Side-chain replacements in an antibody Fv designed against a scorpion venom protein

The target is venom protein 29-like from the scorpion Centruroides vittatus, or possibly one domain of it. The site spans helices and adjoining loops, with aromatic and aliphatic side chains flanked by charged ones. All structures and outcomes here are computational predictions, untested by experiment.

Target sequence: MNTIFALTSILCMCCYTRAFSHSEKVEIFCAINYTYLLRFMNCTIARSSEFYQKASDVLYECFNQYYENRGKLDSIFQFMCYESGKDVRVHRCFIDRTVEHLGTPKRRDRRKFHRAIKHCIIYG

Starting Fv: VH: QVQLQQSDAELVKPGASVKISCKASGYTFFFLHIHWVKQKPEQGLEWIGYILLEFGYIKYNEKFKGKATLTADKSSSTAYMQLNSLTSEDSAVYFCKMETGDYWGQGTTLTVSS VL: DIVMTQSQKFMSTSLGNRVSVTCKASQNIRKFLAWFQQKPGQSPKTLIYSATKRHSGVPDRFTGSGSGTDFTLTINNVQSEDLAEYFCQQNFEESLTFGGGTKLEIK

Here is the predicted structure of the unmutated complex.
Amino acid sequence: MNTIFALTSILCMCCYTRAFSHSEKVEIFCAINYTYLLRFMNCTIARSSEFYQKASDVLYECFNQYYENRGKLDSIFQFMCYESGKDVRVHRCFIDRTVEHLGTPKRRDRRKFHRAIKHCIIYG
Amino acid sequence: QVQLQQSDAELVKPGASVKISCKASGYTFFFLHIHWVKQKPEQGLEWIGYILLEFGYIKYNEKFKGKATLTADKSSSTAYMQLNSLTSEDSAVYFCKMETGDYWGQGTTLTVSS
Amino acid sequence: DIVMTQSQKFMSTSLGNRVSVTCKASQNIRKFLAWFQQKPGQSPKTLIYSATKRHSGVPDRFTGSGSGTDFTLTINNVQSEDLAEYFCQQNFEESLTFGGGTKLEIK
Repeated sequence: MNTIFALTSILCMCCYTRAFSHSEKVEIFCAINYTYLLRFMNCTIARSSEFYQKASDVLYECFNQYYENRGKLDSIFQFMCYESGKDVRVHRCFIDRTVEHLGTPKRRDRRKFHRAIKHCIIYG
Repeated sequence: QVQLQQSDAELVKPGASVKISCKASGYTFFFLHIHWVKQKPEQGLEWIGYILLEFGYIKYNEKFKGKATLTADKSSSTAYMQLNSLTSEDSAVYFCKMETGDYWGQGTTLTVSS
Repeated sequence: DIVMTQSQKFMSTSLGNRVSVTCKASQNIRKFLAWFQQKPGQSPKTLIYSATKRHSGVPDRFTGSGSGTDFTLTINNVQSEDLAEYFCQQNFEESLTFGGGTKLEIK
């Protein structure tokens, strides 16, 4: 649960604000234009800790087994925003590989991720 | 309630400049892409560019570089578009539009007449 | 630039009928498509965003469908207040582009 939530937090531009529920934040994120979203996600992942960079690679590997995509960032977008993101096979693959190989994010990882988000809103 | 309130209609002479405002209110999020759109009856809708209201990042349609200058005042939640070296081809209705939540301003009619 | 094409400029219908307004994108834009209603002398009002999701306060007789390149706005049980022009718009790229519009007339 915490690992899924933490990765969802990486992908959600709205986790910085407390004004909206989780589903509302996802809906806002998914409606912003695609090119900006990909640029923002690229910036955020690149400036995040090794844990989140590796977790994003695991998500890509898992998603790519089942769905057509245009690379890692597109796969993360589809996982967040499309019906393919509800596929239990992708979730199970991601959880199993993350638990087995990465563990859970530490407080330092989460702090670095939040700083990356703040930076990449402006400079992404 | 999210609202985008634009400044009043303008009647100006060729060669002048005009500055149109768009004040945003009722929002609670940081991603405030304010787009500017030109509407002429026979040419449809044209995208001019956007500004991130809270952060000042700007992207222009290449066609409008030099014609339009986008700015924002974060403290008043107001975006501005200045149009330079006006000609009759600039006569149109100009809208601001919020990307998040898809809200439109009421429009500002610009008439460039000698 | 992504070209948005609305092949019908005008459509005529009667009260209570179903009409479908179509929009075609020049490339795959996934679901990054919005529909706007513009009544004479007024600003656009968003009806549908993300191809299929109704904007706040929009009656459920308005539905959006499609993904990729082919999109449809369906208006069920057409009402007199639906006399307007309907536009599609893509936000797949940061540079927005719009369809040419479809004017709905009511006989």

Numbering is sequential along each chain. Initially, heavy-chain Phe29, Phe31, His33 and Phe55 cover target Phe20, Ile32, Tyr36, Ile121 and Ile122. Light-chain Asn91 and Phe92 hydrogen-bond to the target stretch from Ala31 to Thr35, while light-chain Arg30, Lys53 and Glu94 form salt bridges with target Asp74, Glu27 and Arg39, respectively. Each round modifies the best design so far, called the parent sequence.

Round 1 changes light-chain phenylalanine 92 to tyrosine and glutamate 93 to threonine, and the variant comes out behind in the prediction. In the parent sequence, light-chain Phe92 rests against target Tyr34 and makes backbone hydrogen bonds there and at Thr35, while light-chain Glu93 is marginal. The variant cannot be placed reliably, so the cause is unclear.

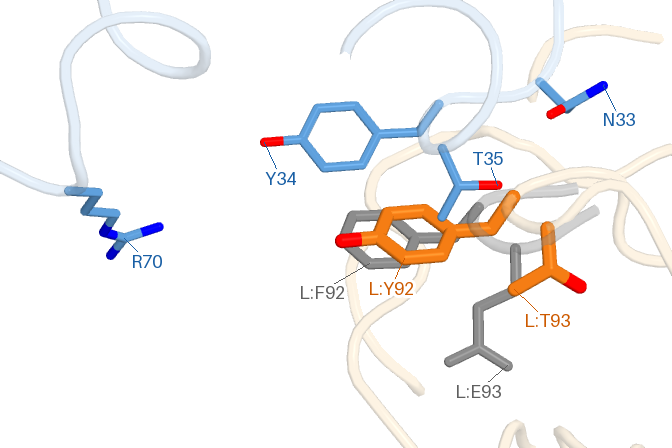
Light-chain phenylalanine 92 to tyrosine and glutamate 93 to threonine near target Tyr34 and Thr35, with old side chains gray, new ones orange and target residues blue. The close-ups each come from a single predicted structure, whose polar contacts are dashed; a bond that most other predictions lack is treated as absent in the text.

Round 2 changes light-chain arginine 30 to lysine and phenylalanine 32 to histidine. Predicted affinity increases, and both replacements are kept. The lysine retains the salt bridge to target Asp74, adds a hydrogen bond to target Tyr34 and, in this model, avoids the arginine's closeness to target Arg70. The histidine still meets target Tyr34 and Phe77. A better polar fit may outweigh losses that include the salt bridge from light-chain Lys53, though neither replacement is tested alone.

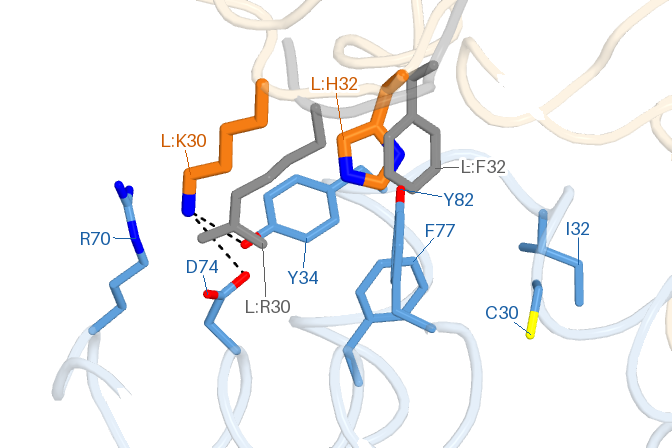
Light-chain arginine 30 to lysine and phenylalanine 32 to histidine near target Tyr34, Arg70, Asp74 and Phe77.

Round 3 combines heavy-chain phenylalanine 55 to tyrosine with light-chain histidine 32 to phenylalanine and leucine 96 to proline. The modelled interaction gets weaker. Both rings keep their partners, but heavy-chain Phe31 loses target Ile32 and Tyr36. The proline, which makes no lasting target contact, might distort its loop, although the contacts do not single out a cause.

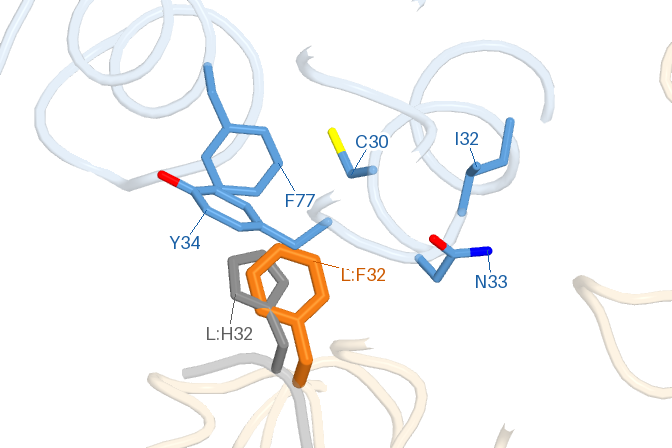
Light-chain histidine 32 to phenylalanine near target Tyr34 and Phe77.

In round 4, heavy-chain phenylalanine 31 to tryptophan and histidine 33 to lysine leave predicted affinity about the same, so the parent sequence stays. The tryptophan keeps target Ile32 and Ile121 but trades Cys14, Tyr36 and Phe40 for Met13. The lysine lies against target Tyr36, as the histidine did. The larger ring seems to redistribute hydrophobic contact without improving it.

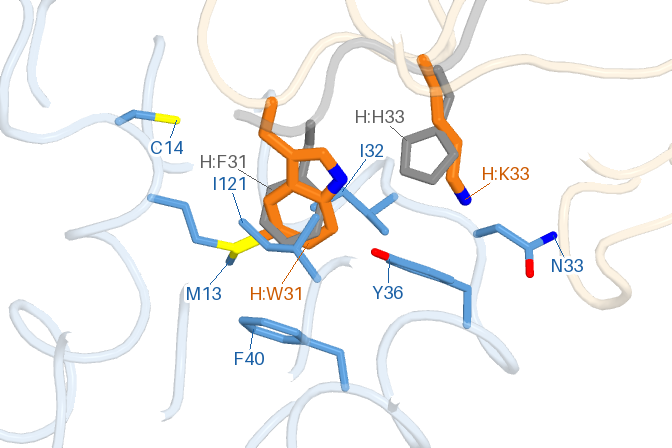
Heavy-chain phenylalanine 31 to tryptophan and histidine 33 to lysine near target Met13, Ile32 and Tyr36.

Round 5 pairs heavy-chain phenylalanine 31 to tryptophan with phenylalanine 55 to leucine, and the predicted effect is negative. The tryptophan behaves as before, while the leucine reaches target Ile122 but no longer Ile121. Comparison with round 4 suggests that a ring spans these isoleucines better, although heavy-chain position 33 also differs between the variants.

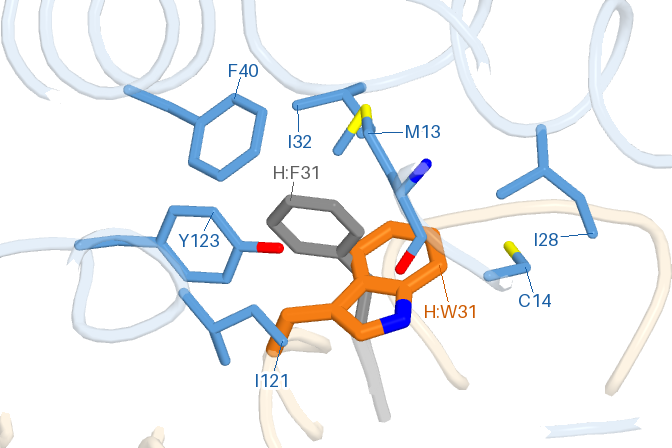
Heavy-chain phenylalanine 31 to tryptophan near target Met13, Ile32, Phe40 and Ile121.

Round 6, heavy-chain tyrosine 57 to arginine with light-chain glutamate 94 to aspartate, is predicted to weaken binding. The arginine hydrogen-bonds to the target backbone at Ile122 and Gly124 but brings positive charge near target Arg39. The shorter aspartate gives up the salt bridge to that same residue and the contact with target Tyr36. Both replacements plausibly worsen the local charge balance.

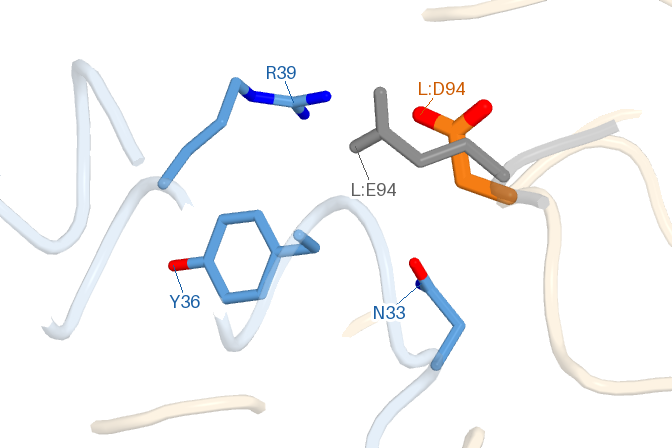
Light-chain glutamate 94 to aspartate near target Tyr36 and Arg39.

Round 7 changes heavy-chain phenylalanine 55 to tyrosine and aspartate 102 to tyrosine. The variant comes out ahead in the prediction and becomes the parent sequence. Heavy-chain Tyr55 keeps a ring over target Ile121 and Ile122, and heavy-chain Tyr102 grazes target Ala31, where the aspartate had no persistent contact. These small differences do not explain the gain.

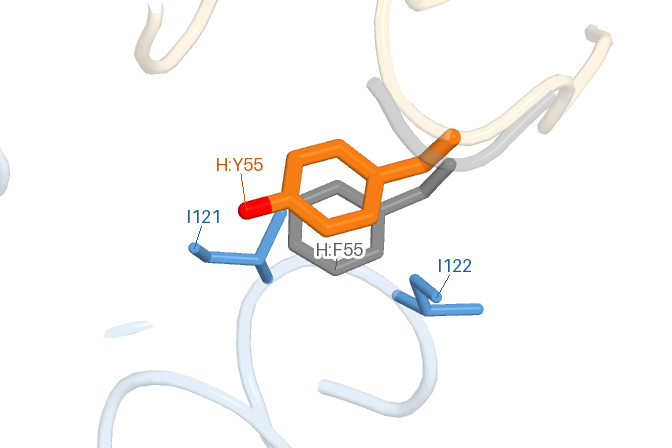
Heavy-chain phenylalanine 55 to tyrosine near target Ile121 and Ile122.

Round 8 introduces heavy-chain histidine 33 to phenylalanine and glycine 101 to arginine, with light-chain glutamate 93 to glycine. The modelled interaction gets stronger, and all three are carried forward. The phenylalanine reaches target Ile32 as well as Tyr36, the arginine skims target Phe20 and Ile28, and the glycine preserves a backbone hydrogen bond to target Asn33. Heavy-chain Tyr27 and Phe30 also settle against target Phe20. Broader hydrophobic burial is a likely explanation for the joint effect.

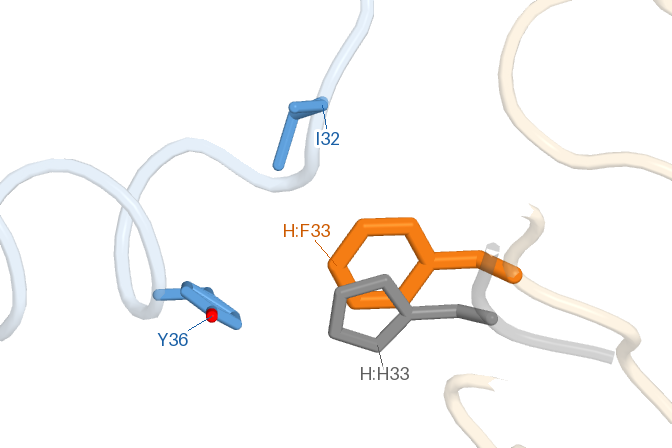
Heavy-chain histidine 33 to phenylalanine near target Ile32 and Tyr36.

Round 9 changes heavy-chain phenylalanine 31 to tyrosine and tyrosine 55 to asparagine, with light-chain lysine 30 to arginine. Predicted affinity decreases sharply. The variant has no dependable placement, so only the old contacts are informative. The two heavy-chain rings cover target Met13, Ile121 and Ile122, a nonpolar surface that may suit a hydroxyl or small amide poorly. The arginine also reverses part of round 2.

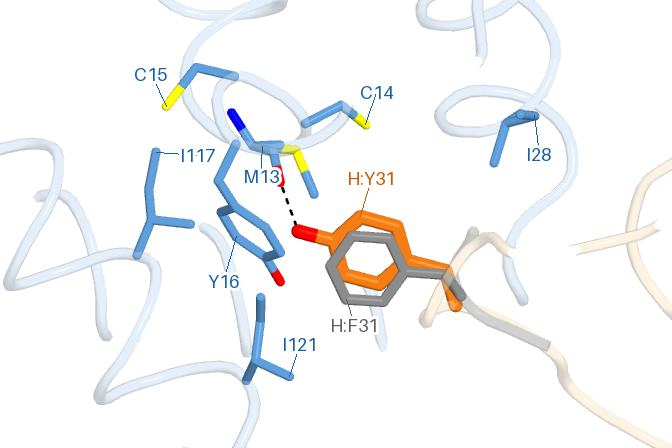
Heavy-chain phenylalanine 31 to tyrosine near target Met13 and Ile121.

For round 10, heavy-chain phenylalanine 30 to valine and tyrosine 55 to histidine accompany light-chain tyrosine 49 to isoleucine. The predicted effect is negative. The valine gives up the ring's contacts with target Cys15, Phe20, Lys25 and Ile28, and the isoleucine cannot supply the hydrogen bond to target Glu27. The histidine still spans target Ile121 and Ile122, making the other replacements likelier causes.

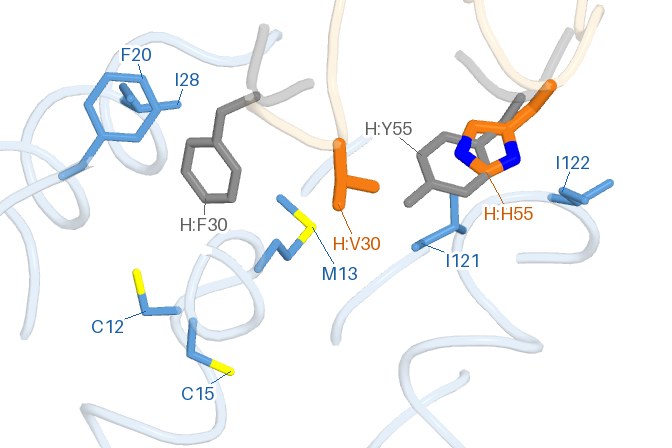
Heavy-chain phenylalanine 30 to valine and tyrosine 55 to histidine near target Phe20, Ile28, Ile121 and Ile122.

With heavy-chain phenylalanine 33 to isoleucine and glutamate 99 to tyrosine, round 11 comes out far behind in the prediction. The isoleucine loses target Ile32 and Tyr36. The tyrosine adds a hydrogen bond to the backbone of target Ala31, but heavy-chain Tyr27 and Phe30 leave target Phe20. The new bond apparently cannot compensate for losing much of the hydrophobic contact gained in round 8.

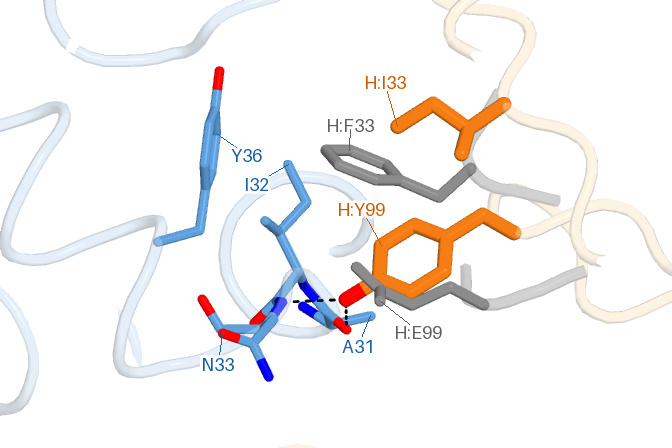
Heavy-chain phenylalanine 33 to isoleucine and glutamate 99 to tyrosine near target Ala31, Ile32 and Tyr36.

Round 12, heavy-chain phenylalanine 33 to tryptophan and tyrosine 55 to glutamate, is predicted to weaken binding greatly. No trustworthy arrangement of the complex emerges. Tryptophan may crowd the space beside target Ile32 and Tyr36, and glutamate would put a charge against target Ile121 and Ile122, but their effects cannot be separated.

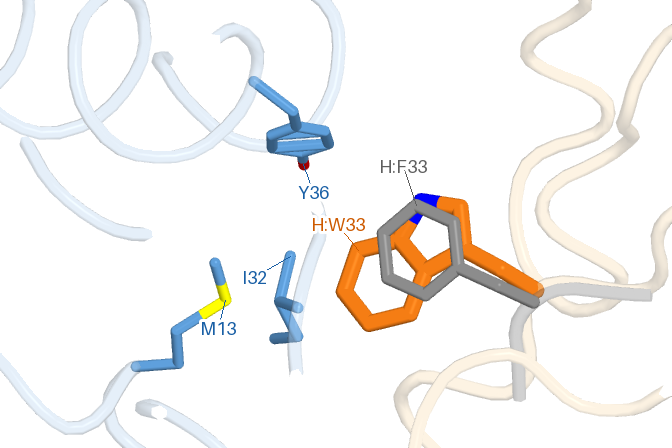
Heavy-chain phenylalanine 33 to tryptophan near target Ile32 and Tyr36, with the variant overlaid on the earlier design's pose.

Round 13 changes heavy-chain tyrosine 57 to phenylalanine and glutamate 99 to aspartate. The modelled interaction is essentially unchanged in strength, and neither is kept. The phenylalanine retains target Tyr36 and Ile122 and adds Arg39, suggesting that the hydroxyl is dispensable. The aspartate loses the hydrogen bond to the backbone of target Asn33, while light-chain Lys53 regains its salt bridge, so gains and losses may cancel.

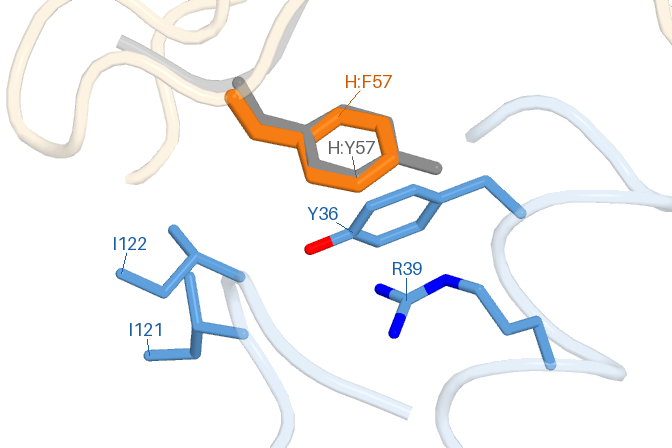
Heavy-chain tyrosine 57 to phenylalanine near target Tyr36, Arg39 and Ile122.

Round 14 combines heavy-chain phenylalanine 30 to isoleucine and threonine 100 to proline with light-chain glycine 93 to aspartate. Predicted affinity increases, and all three are kept. The isoleucine sits against target Tyr16 and Ile121, while heavy-chain Phe29 takes over target Phe20 and Ile28 and adds Thr17, a compensation not seen with valine in round 10. The proline keeps target Ala31 and Ile32 and may stiffen its loop. The aspartate retains the backbone hydrogen bond to target Asn33. Repacking may underlie the gain, though no replacement is isolated.

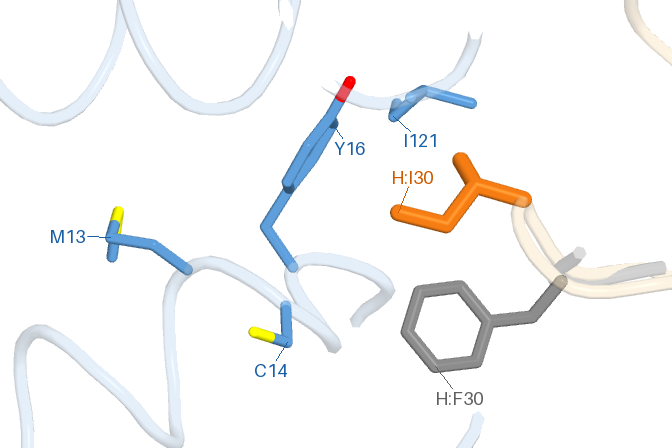
Heavy-chain phenylalanine 30 to isoleucine near target Tyr16 and Ile121, with the old binder overlaid on the new pose.

The best design carries the replacements from rounds 2, 7, 8 and 14. It comes out far ahead of the start in the prediction, with a confidently modelled interface.

Final Fv: VH: QVQLQQSDAELVKPGASVKISCKASGYTFIFLFIHWVKQKPEQGLEWIGYILLEYGYIKYNEKFKGKATLTADKSSSTAYMQLNSLTSEDSAVYFCKMEPRYYWGQGTTLTVSS VL: DIVMTQSQKFMSTSLGNRVSVTCKASQNIKKHLAWFQQKPGQSPKTLIYSATKRHSGVPDRFTGSGSGTDFTLTINNVQSEDLAEYFCQQNFDESLTFGGGTKLEIK

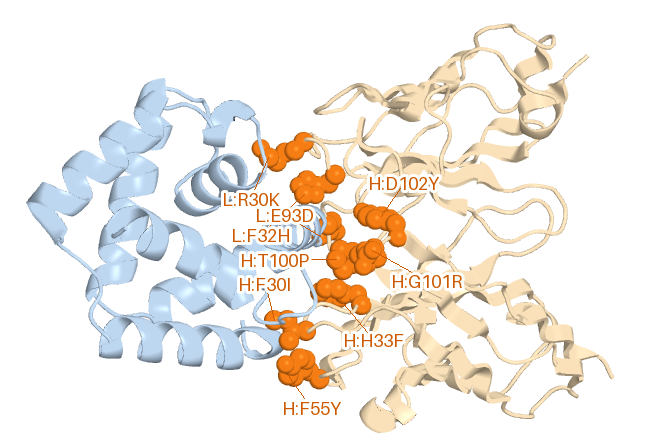
The final complex, with the target pale blue, the binder pale orange and side chains that differ from the start as orange spheres.

The predictions favor a heavy chain that covers the target's nonpolar surface. Heavy-chain aromatics at 27 and 29 meet target Phe20, phenylalanines at 31 and 33 meet target Tyr36 and its surroundings, and rings at 55 and 57 cover target Ile121 and Ile122. Heavy-chain Ile30 and Pro100 add aliphatic contact.

On the light chain, they favor Lys30, Lys53 and Glu94 opposite target Asp74, Glu27 and Arg39, although the first lysine ends up near target Arg70 as well. They also favor light-chain His32 and Phe92 against target Tyr34, a hydrogen-bonding light-chain Tyr49 beside target Glu27, and hydrogen bonds from light-chain Asn91 and the following backbone to the region around target Asn33. Light-chain position 93 accepts several side chains. With the caution that every replacement was tested in combination, the predictions disfavor non-aromatic residues at heavy-chain 55, isoleucine or tryptophan at heavy-chain 33, and added positive charge or a shortened acid beside target Arg39.